Side-chain swaps in a nanobody against the DNA polymerase III beta subunit

The starting design was a 126-residue nanobody modelled against the DNA polymerase III beta subunit from Dhillonvirus.

Target sequence: MAPNYRLHNHEEIKMIKVNYADLKAATICAATNDVRYFLNGVFFDEKGYIVATDGHRLFCGSAVVPEGESKIVSIKGRLPTKFEYCNIDGTSAAFFDSKDVLIATIPIEIVDGRFPDWRRVTSFVSNKVEAIGFKGAYLSDACKIAKLFDHKFEGLKLEFQGVDKATRVLFKGGAFLVIMPMRL

Starting nanobody: QVQLVESGGGLVQPGGSLRLSCAASGFTFEEIELSNLGWFRQAPGQGLEAVAIIYTGSGSTYYADSVKGRFTISRDNSKNTLYLQMNSLRAEDTAVYYCAALIDTTNGYALLRDYWGQGTLVTVSS

This is the structural model for those sequences.
Amino acid sequence: MAPNYRLHNHEEIKMIKVNYADLKAATICAATNDVRYFLNGVFFDEKGYIVATDGHRLFCGSAVVPEGESKIVSIKGRLPTKFEYCNIDGTSAAFFDSKDVLIATIPIEIVDGRFPDWRRVTSFVSNKVEAIGFKGAYLSDACKIAKLFDHKFEGLKLEFQGVDKATRVLFKGGAFLVIMPMRL
Amino acid sequence: QVQLVESGGGLVQPGGSLRLSCAASGFTFEEIELSNLGWFRQAPGQGLEAVAIIYTGSGSTYYADSVKGRFTISRDNSKNTLYLQMNSLRAEDTAVYYCAALIDTTNGYALLRDYWGQGTLVTVSS
Repeated sequence: MAPNYRLHNHEEIKMIKVNYADLKAATICAATNDVRYFLNGVFFDEKGYIVATDGHRLFCGSAVVPEGESKIVSIKGRLPTKFEYCNIDGTSAAFFDSKDVLIATIPIEIVDGRFPDWRRVTSFVSNKVEAIGFKGAYLSDACKIAKLFDHKFEGLKLEFQGVDKATRVLFKGGAFLVIMPMRL
Repeated sequence: QVQLVESGGGLVQPGGSLRLSCAASGFTFEEIELSNLGWFRQAPGQGLEAVAIIYTGSGSTYYADSVKGRFTISRDNSKNTLYLQMNSLRAEDTAVYYCAALIDTTNGYALLRDYWGQGTLVTVSS
């Protein structure tokens, strides 16, 4: 293998790409300062997903992730207030506007550990509920996330499974959030 | 009901060894929902730190940098017991050690339900 191919393949193969809405939503849902350190970041799944959870709600959105490049990423700084997309390599997150102009570069850390089996905890079987409780902040965050995917957002679609099972919130474009209920 | 009970702590001299045990009841280590089993510690005046973890699906392990090469996590599924073998102990290993289980769930009030033991004190001192 030629050295130029390694440099070229390294940049293309290791370059994760994620849009503003998906990265921002995942950042809202990621844990911070959890002793379960593998929750303190956003997970890029090689099947093309970005996932984040704090153990009570979980966001799943889309990202371009090279095969074999699943990883948990901690971005070491505040995200720019606006950007179009972010490219992530092994050392940094680079943020671009809609004209492909670089806005900022922020260091990252690859978090050593295994992210939870998000596919298992997001399985869904529809069921009716008469009443269900939520932490209000989680519903508020669901609204913030919905506006990231649709600036004309006016309402949430909540899909229920039962009083003690996750509720699913679907967003425009196929991203979703699951929220565990709260006993009230 | 789910319980985790640690044992094996005590006073040991620097360079010594201890083996911690954690007996689990109310669930089995073979359950598909069990995500990981681990040891965590809290030194006086400090926050809680992950020491060693077994990820039950893959069987892979995590160790904190401060304990790599000195500590070994293991389990015996037939006894439903988790172990931490601690060798070459140092004064900075002095802490209360907690056993914990993380269970992935779609039921209840958390996606990741965690259970903790009451802790066992390890003191490394001459």

All structures and binding outcomes here were computed, and none was checked by experiment. Residues are numbered sequentially along each chain, without an antibody numbering scheme.

In the starting model, the binder's CDR3 placed L111 among target G55, H56, R57, L58, V121, V178 and M180, and the backbones of binder L111 and L112 hydrogen-bonded to that of target G55. CDR2 residues I53, Y55 and Y62 gathered around target Y37, while framework residues F40, L48 and W116 covered target V35. Each trial applied one or more swaps to the baseline, meaning the best design up to that point.

1. T105M replaced a CDR3 threonine that only grazed target V121. With this swap, predicted binding weakened sharply. The variant could not be placed reliably on the target. Methionine may have been too long for this part of the loop, but the threonine's slight contact did not explain so large a loss.

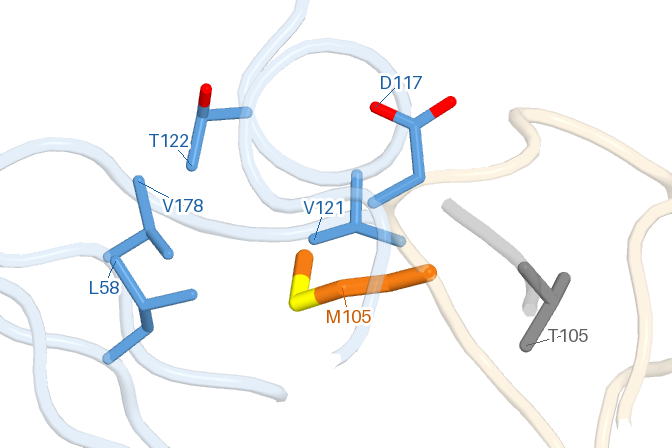
T105M is shown with the variant laid onto the earlier pose near target D117, V121 and T122, with the old side chain gray, the new one orange and target residues blue. The close-ups each come from a single predicted structure, whose polar contacts are dashed; the text goes by what most predictions agree on, which may be fewer bonds.

2. S35K/Y109G changed a CDR1 serine that hydrogen-bonded to target R114 and a CDR3 tyrosine that lay against target P181, M182 and R183. The computed effect on binding was strongly unfavorable, and no dependable pose emerged. Lysine may have been repelled by the arginine, while glycine removed an aromatic ring, but the trial could not separate the two effects.

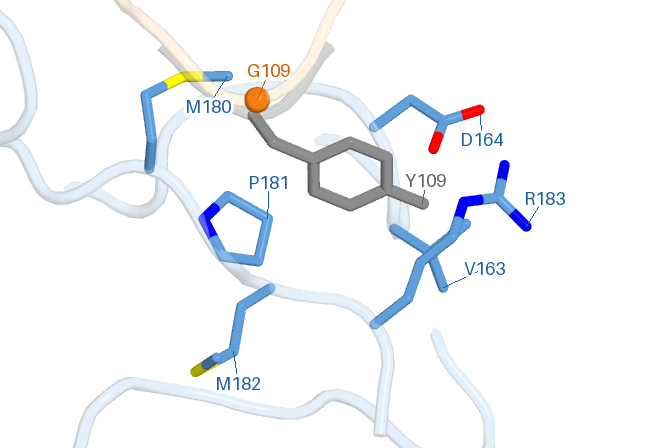
Y109G is shown beside target P181, M182 and R183.

3. Y62W/T106I enlarged a CDR2 ring resting on target Y37 and replaced a CDR3 threonine touching target V121. The pair seemed to leave predicted affinity lower. The binding geometry became uncertain, so crowding from either larger side chain was only a possible cause.

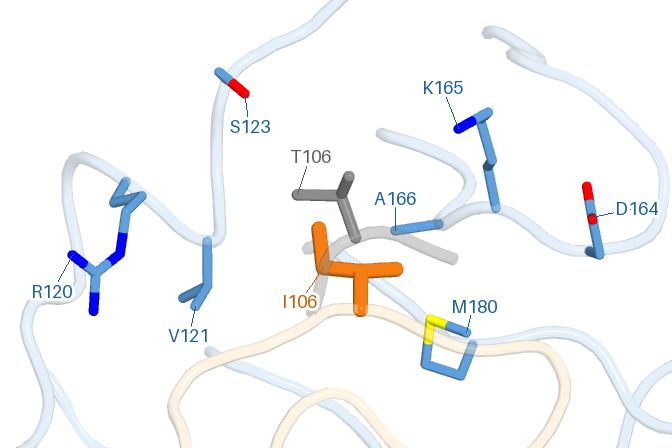
T106I is shown with target R120, V121 and S123.

4. S35Y/T106S put a ring in place of the serine bonded to target R114 and trimmed a methyl group from the threonine against target V121. When these swaps entered the baseline, modelled binding was greatly weakened. No trustworthy complex was obtained. Tyrosine may not have fitted where serine had, and the missing methyl may also have mattered.

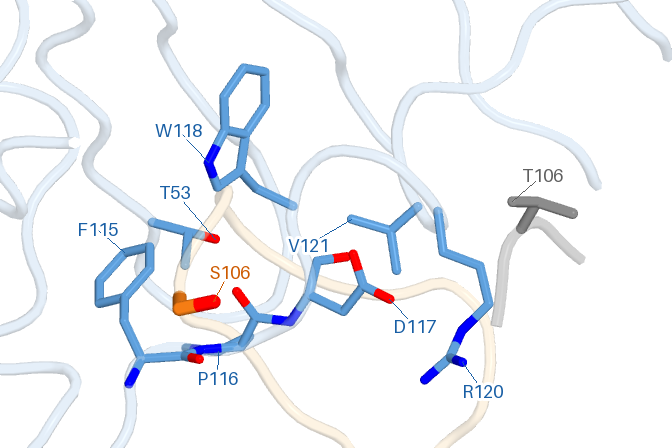
T106S is shown with the variant laid onto the earlier pose, near target D117, R120 and V121.

5. Y55R/L111N altered two well-connected binder residues. Y55 hydrogen-bonded to target Y37 and leaned on target R114, while L111 nestled among target L58, V121, V178 and M180. This form was predicted to perform far worse than the baseline, and its position on the target was unresolved. A polar amide is a poor match for a hydrophobic patch, and arginine beside target R114 would bring like charges together. Either could have been enough.

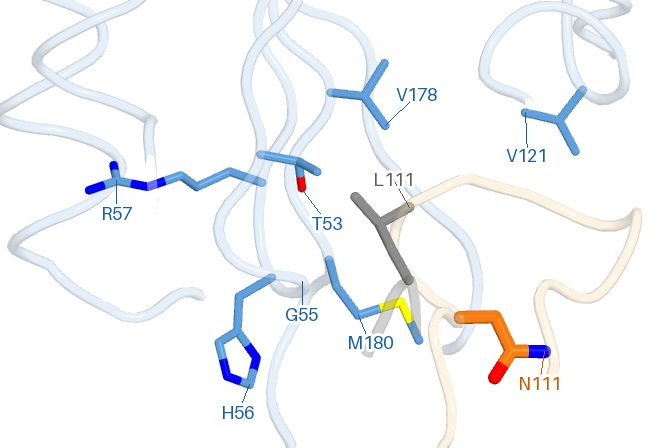
L111N is shown among target G55, H56, V121, V178 and M180.

6. S35F/T106A removed the hydroxyl groups from the serine bonded to target R114 and the threonine touching target V121. In the prediction, the pair made the nanobody bind worse, with no reliable pose to inspect. Every larger residue tried at binder position 35 had accompanied a loss. That suggested a need for serine's small size or its hydrogen bond, although each came with a second swap.

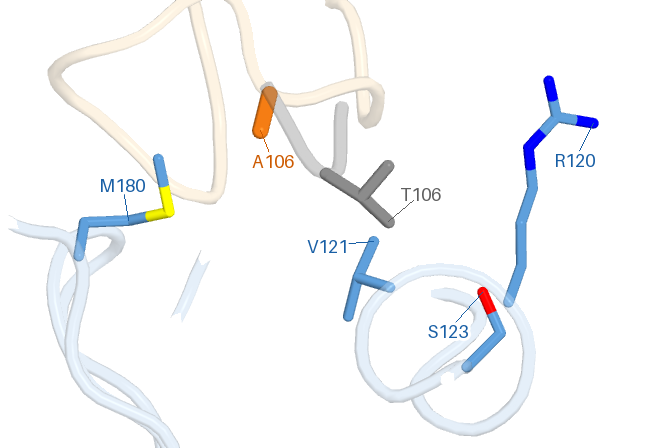
T106A is shown near target R120, V121, S123 and M180.

7. G108V added a branched side chain to a CDR3 glycine that lightly brushed target D164, K165 and M180. With valine there, predicted binding weakened, and the starting design remained the baseline. The model gave no firm placement. Glycine can adopt backbone angles that valine resists, so the loop plausibly needed that freedom or lacked room for a side chain.

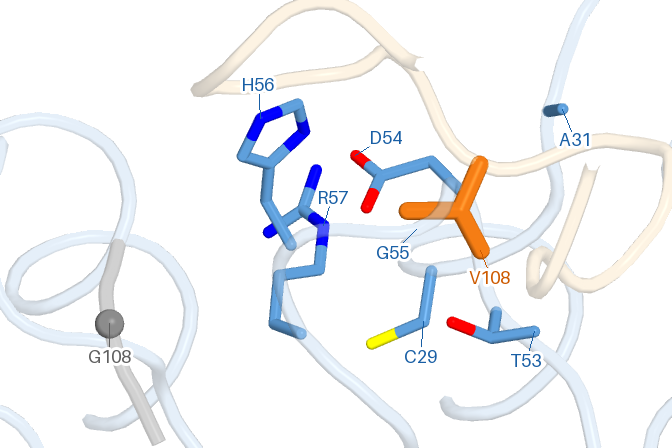
G108V is shown with the variant laid onto the earlier pose, near target D54, G55 and H56.

8. L102F/Y109H changed a CDR3 leucine against target F38 and the tyrosine lying along target P181 to R183. The computed effect on binding was favorable, and both swaps were carried forward. Binder F102 now rested on target R36, while binder H109 touched target R183 and made a backbone hydrogen bond to target H56. Binder L112 lost its backbone bond to target G55. An aromatic ring can pair well with arginine, which may have helped, but neither swap was tested alone.

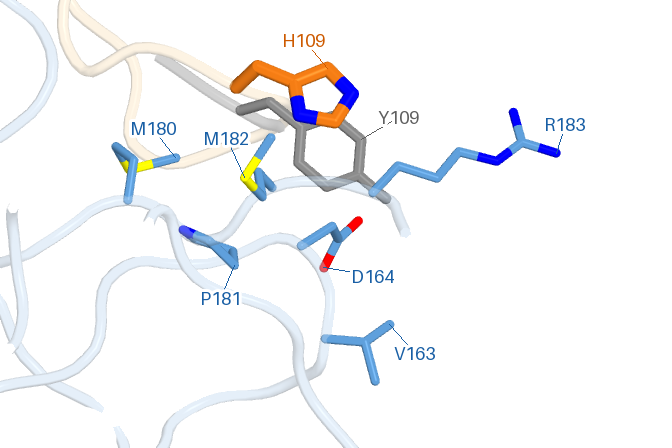
Y109H is shown beside target M180, P181, M182 and R183.

9. D104L replaced a CDR3 aspartate that only skimmed target P116, D117, R120 and V121. The swap appeared to leave predicted affinity higher, and it joined the baseline. Leucine settled against those same residues and made a backbone hydrogen bond to target R120. Binder T106 and N107 gained hydrogen bonds to target A166 and K165, respectively, while binder E33 eased away from target R120 and binder L112 from target P116. The likely benefit came from removing a negative charge near target D117 and covering nonpolar surface.

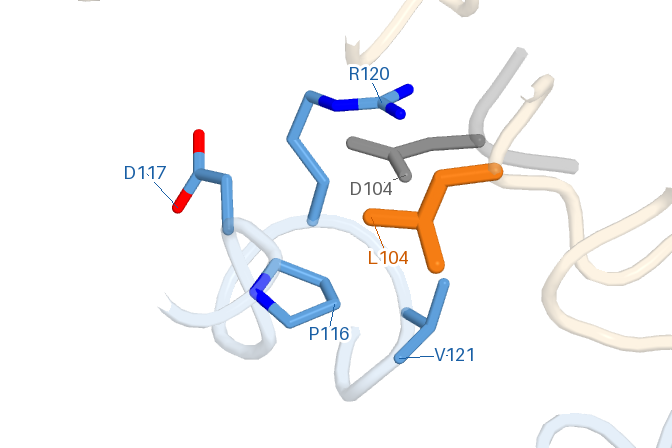
D104L is shown with target P116, D117, R120 and V121.

10. I32W/E33S changed neighboring CDR1 residues, an isoleucine pressed against target R120 and a glutamate that just reached it. When the pair was introduced, modelled binding was greatly weakened. Neither new residue kept a steady contact. Binder H109 gained contact with target M182, but binder Y55 lost its bond to target Y37, and binder L104 and W116 slipped off target R120 and V35, respectively. Disturbing this edge may have shifted the whole interface.

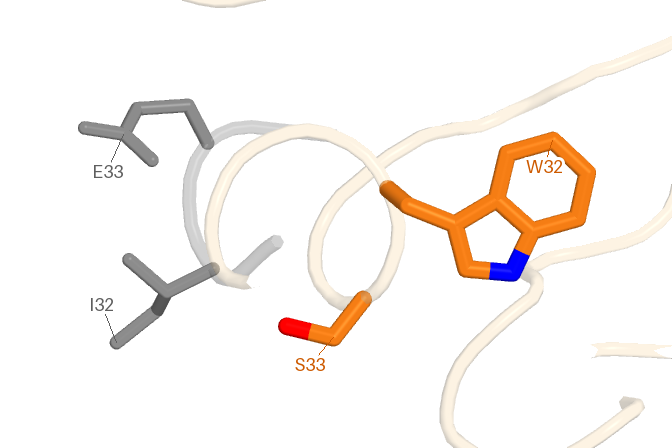
I32W/E33S is shown with the old binder laid onto the new pose and no target residue close enough to draw.

11. Y62E exchanged the CDR2 ring resting on target Y37 for an acid. This form was predicted to perform worse than the baseline. The glutamate touched target G113 instead, and binder Y55 moved its hydrogen bond from target Y37 to the backbone of target R114. The ring at binder position 62 thus seemed to help organize CDR2 around the target tyrosine.

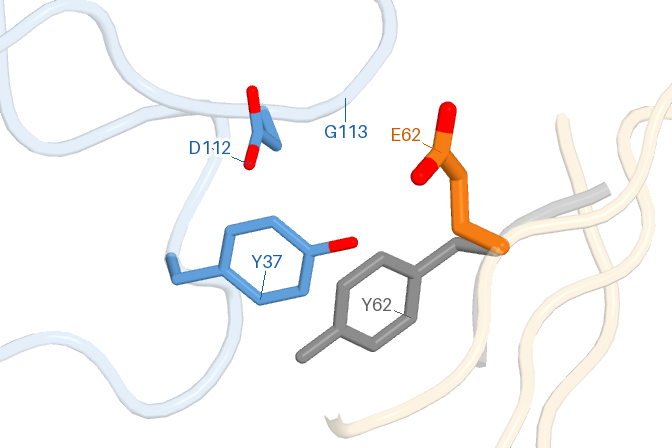
Y62E is shown with target Y37, D112 and G113.

12. E33D/S60Y shortened the glutamate at the fringe of target R120 and enlarged a CDR2 serine that scarcely met target R114. In the prediction, the pair made the nanobody bind far better, and it became part of the baseline. Binder D33 formed a salt bridge with target R120. Binder Y60 lay against target D112 and R114 and hydrogen-bonded to the aspartate. These gains apparently outweighed the contacts lost between binder L104 and target P116 and between binder T106 and target A166. The shorter acid may have aligned its charge better while the tyrosine spanned a gap, but their shares were unknown.

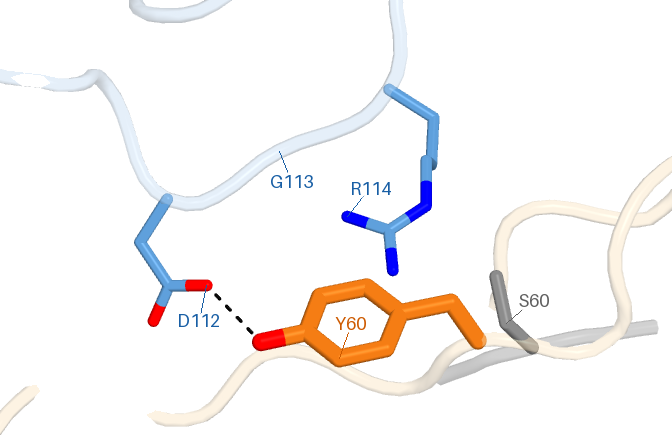
S60Y is shown with target D112, G113 and R114.

13. I53M/L112M replaced a CDR2 isoleucine against target Y37 and a CDR3 leucine that touched target F38 and made a backbone hydrogen bond to target R36. With both methionines, predicted binding weakened. Binder M53 still met target Y37, and binder M112 reached target F38, L39, G55 and P116, with a backbone bond to the glycine. CDR1 and CDR2 also picked up contacts. However, binder I32 and D33 lost their hold on target R120, and binder Y55 lost its bond to target Y37. The added contacts were probably worth less than those they displaced.

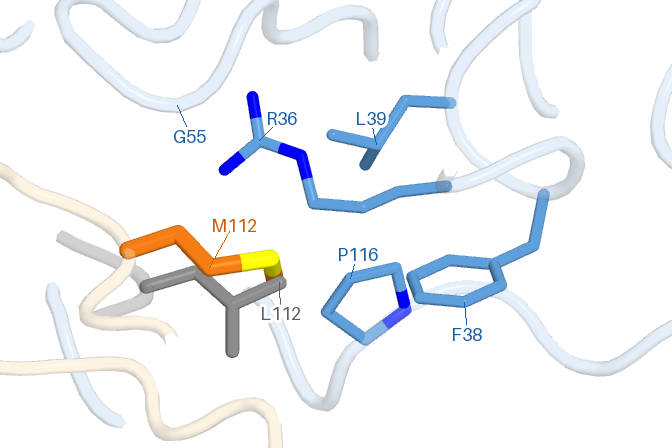
L112M is shown among target R36, F38, L39, G55 and P116.

14. Y55R/L104F changed the tyrosine that bonded to target Y37 and touched target F38, G113 and R114, along with the leucine against target D117, R120 and V121. The computed effect on binding was strongly unfavorable, and no credible pose remained. Both trials containing Y55R had fared very poorly, which cast suspicion on the arginine, though phenylalanine may also have been too bulky for the leucine's site.

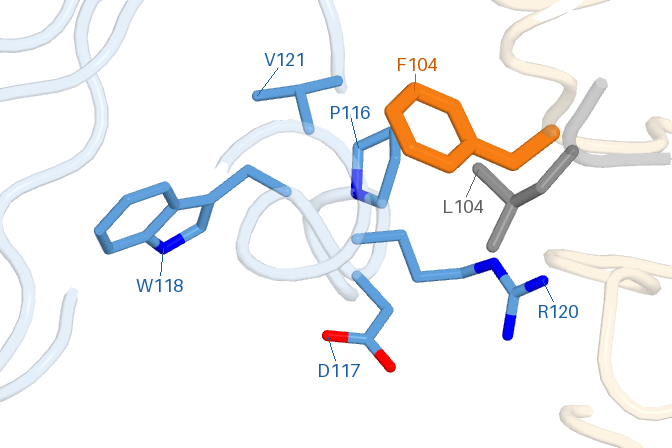
L104F is shown near target P116, D117, R120 and V121.

15. Y60L/N107F put nonpolar side chains in place of the CDR2 tyrosine hydrogen-bonded to target D112 and the CDR3 asparagine hydrogen-bonded to target K165. The pair left expected affinity much lower. Binder L60 touched only target R114, and binder F107 lay against target D164 and K165. Both hydrogen bonds disappeared, and binder Y55 lost contact with target F38. Nonpolar contact seemed a poor substitute for a polar partner at one or both of these charged sites.

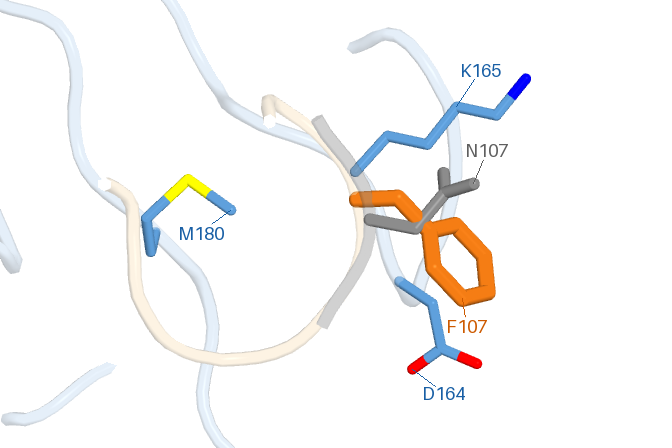
N107F is shown with target D164, K165 and M180.

16. N107S/H109G shrank the asparagine bonded to target K165 and a histidine that by then only brushed target H56, M180 and P181. When these swaps were introduced, predicted binding was essentially unchanged, and the baseline was kept. Binder S107 touched target D164, and binder G109 made a backbone hydrogen bond to target H56. Neither old side chain appeared essential. This pointed tentatively to Y60L in trial 15 and S35K in trial 2 as the more harmful swaps, although the sequence contexts differed.

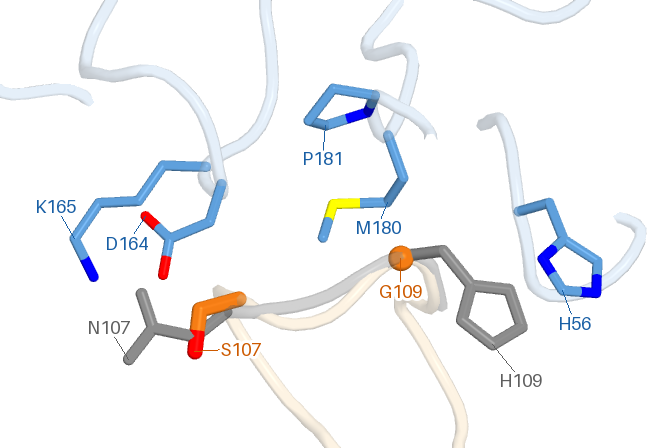
N107S/H109G is shown with target H56, D164, K165, M180 and P181.

The best design overall came from trial 12. It carried E33D/S60Y/L102F/D104L/Y109H, had a confidently modelled interface and was predicted to bind far better than the start.

Final nanobody: QVQLVESGGGLVQPGGSLRLSCAASGFTFEEIDLSNLGWFRQAPGQGLEAVAIIYTGSGYTYYADSVKGRFTISRDNSKNTLYLQMNSLRAEDTAVYYCAAFILTTNGHALLRDYWGQGTLVTVSS

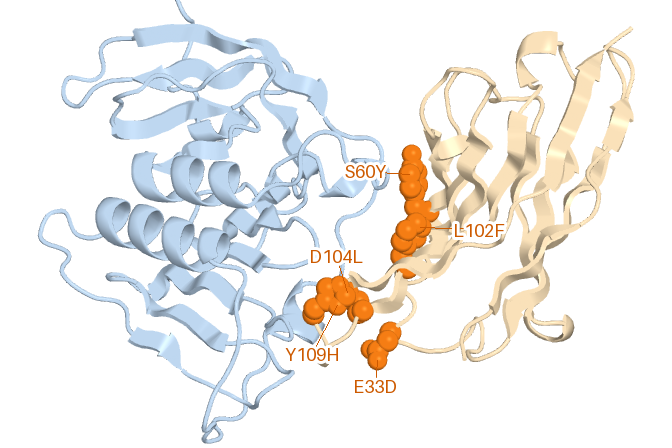
The whole final complex is shown with the target pale blue, the binder pale orange and the side chains that differ from the start as orange spheres.

The predictions favored a binder that combined hydrophobic contacts with well-placed polar partners. In CDR3, that meant L111 against target L58, V121 and M180 with its backbone bonded to target G55, and leucine rather than aspartate at position 104. F102 beside target R36 and L112 beside target F38 completed that surface, and framework F40, L48 and W116 covered target V35. In CDR2, the preferred arrangement kept I53, Y55 and Y62 around target Y37, with the hydrogen bond from Y55 intact. The largest predicted gain paired a short acid at binder position 33, facing target R120, with a tyrosine at position 60, reaching target D112 and R114.

The predictions tolerated smaller residues at binder positions 107 and 109 together, but disfavored methionine at 105, valine in place of G108 and an acid at 62. On the weaker evidence of paired swaps, they also argued against bulky residues at binder positions 32 and 35, arginine at 55, leucine at 60, a polar residue at 111, and methionines at 53 and 112.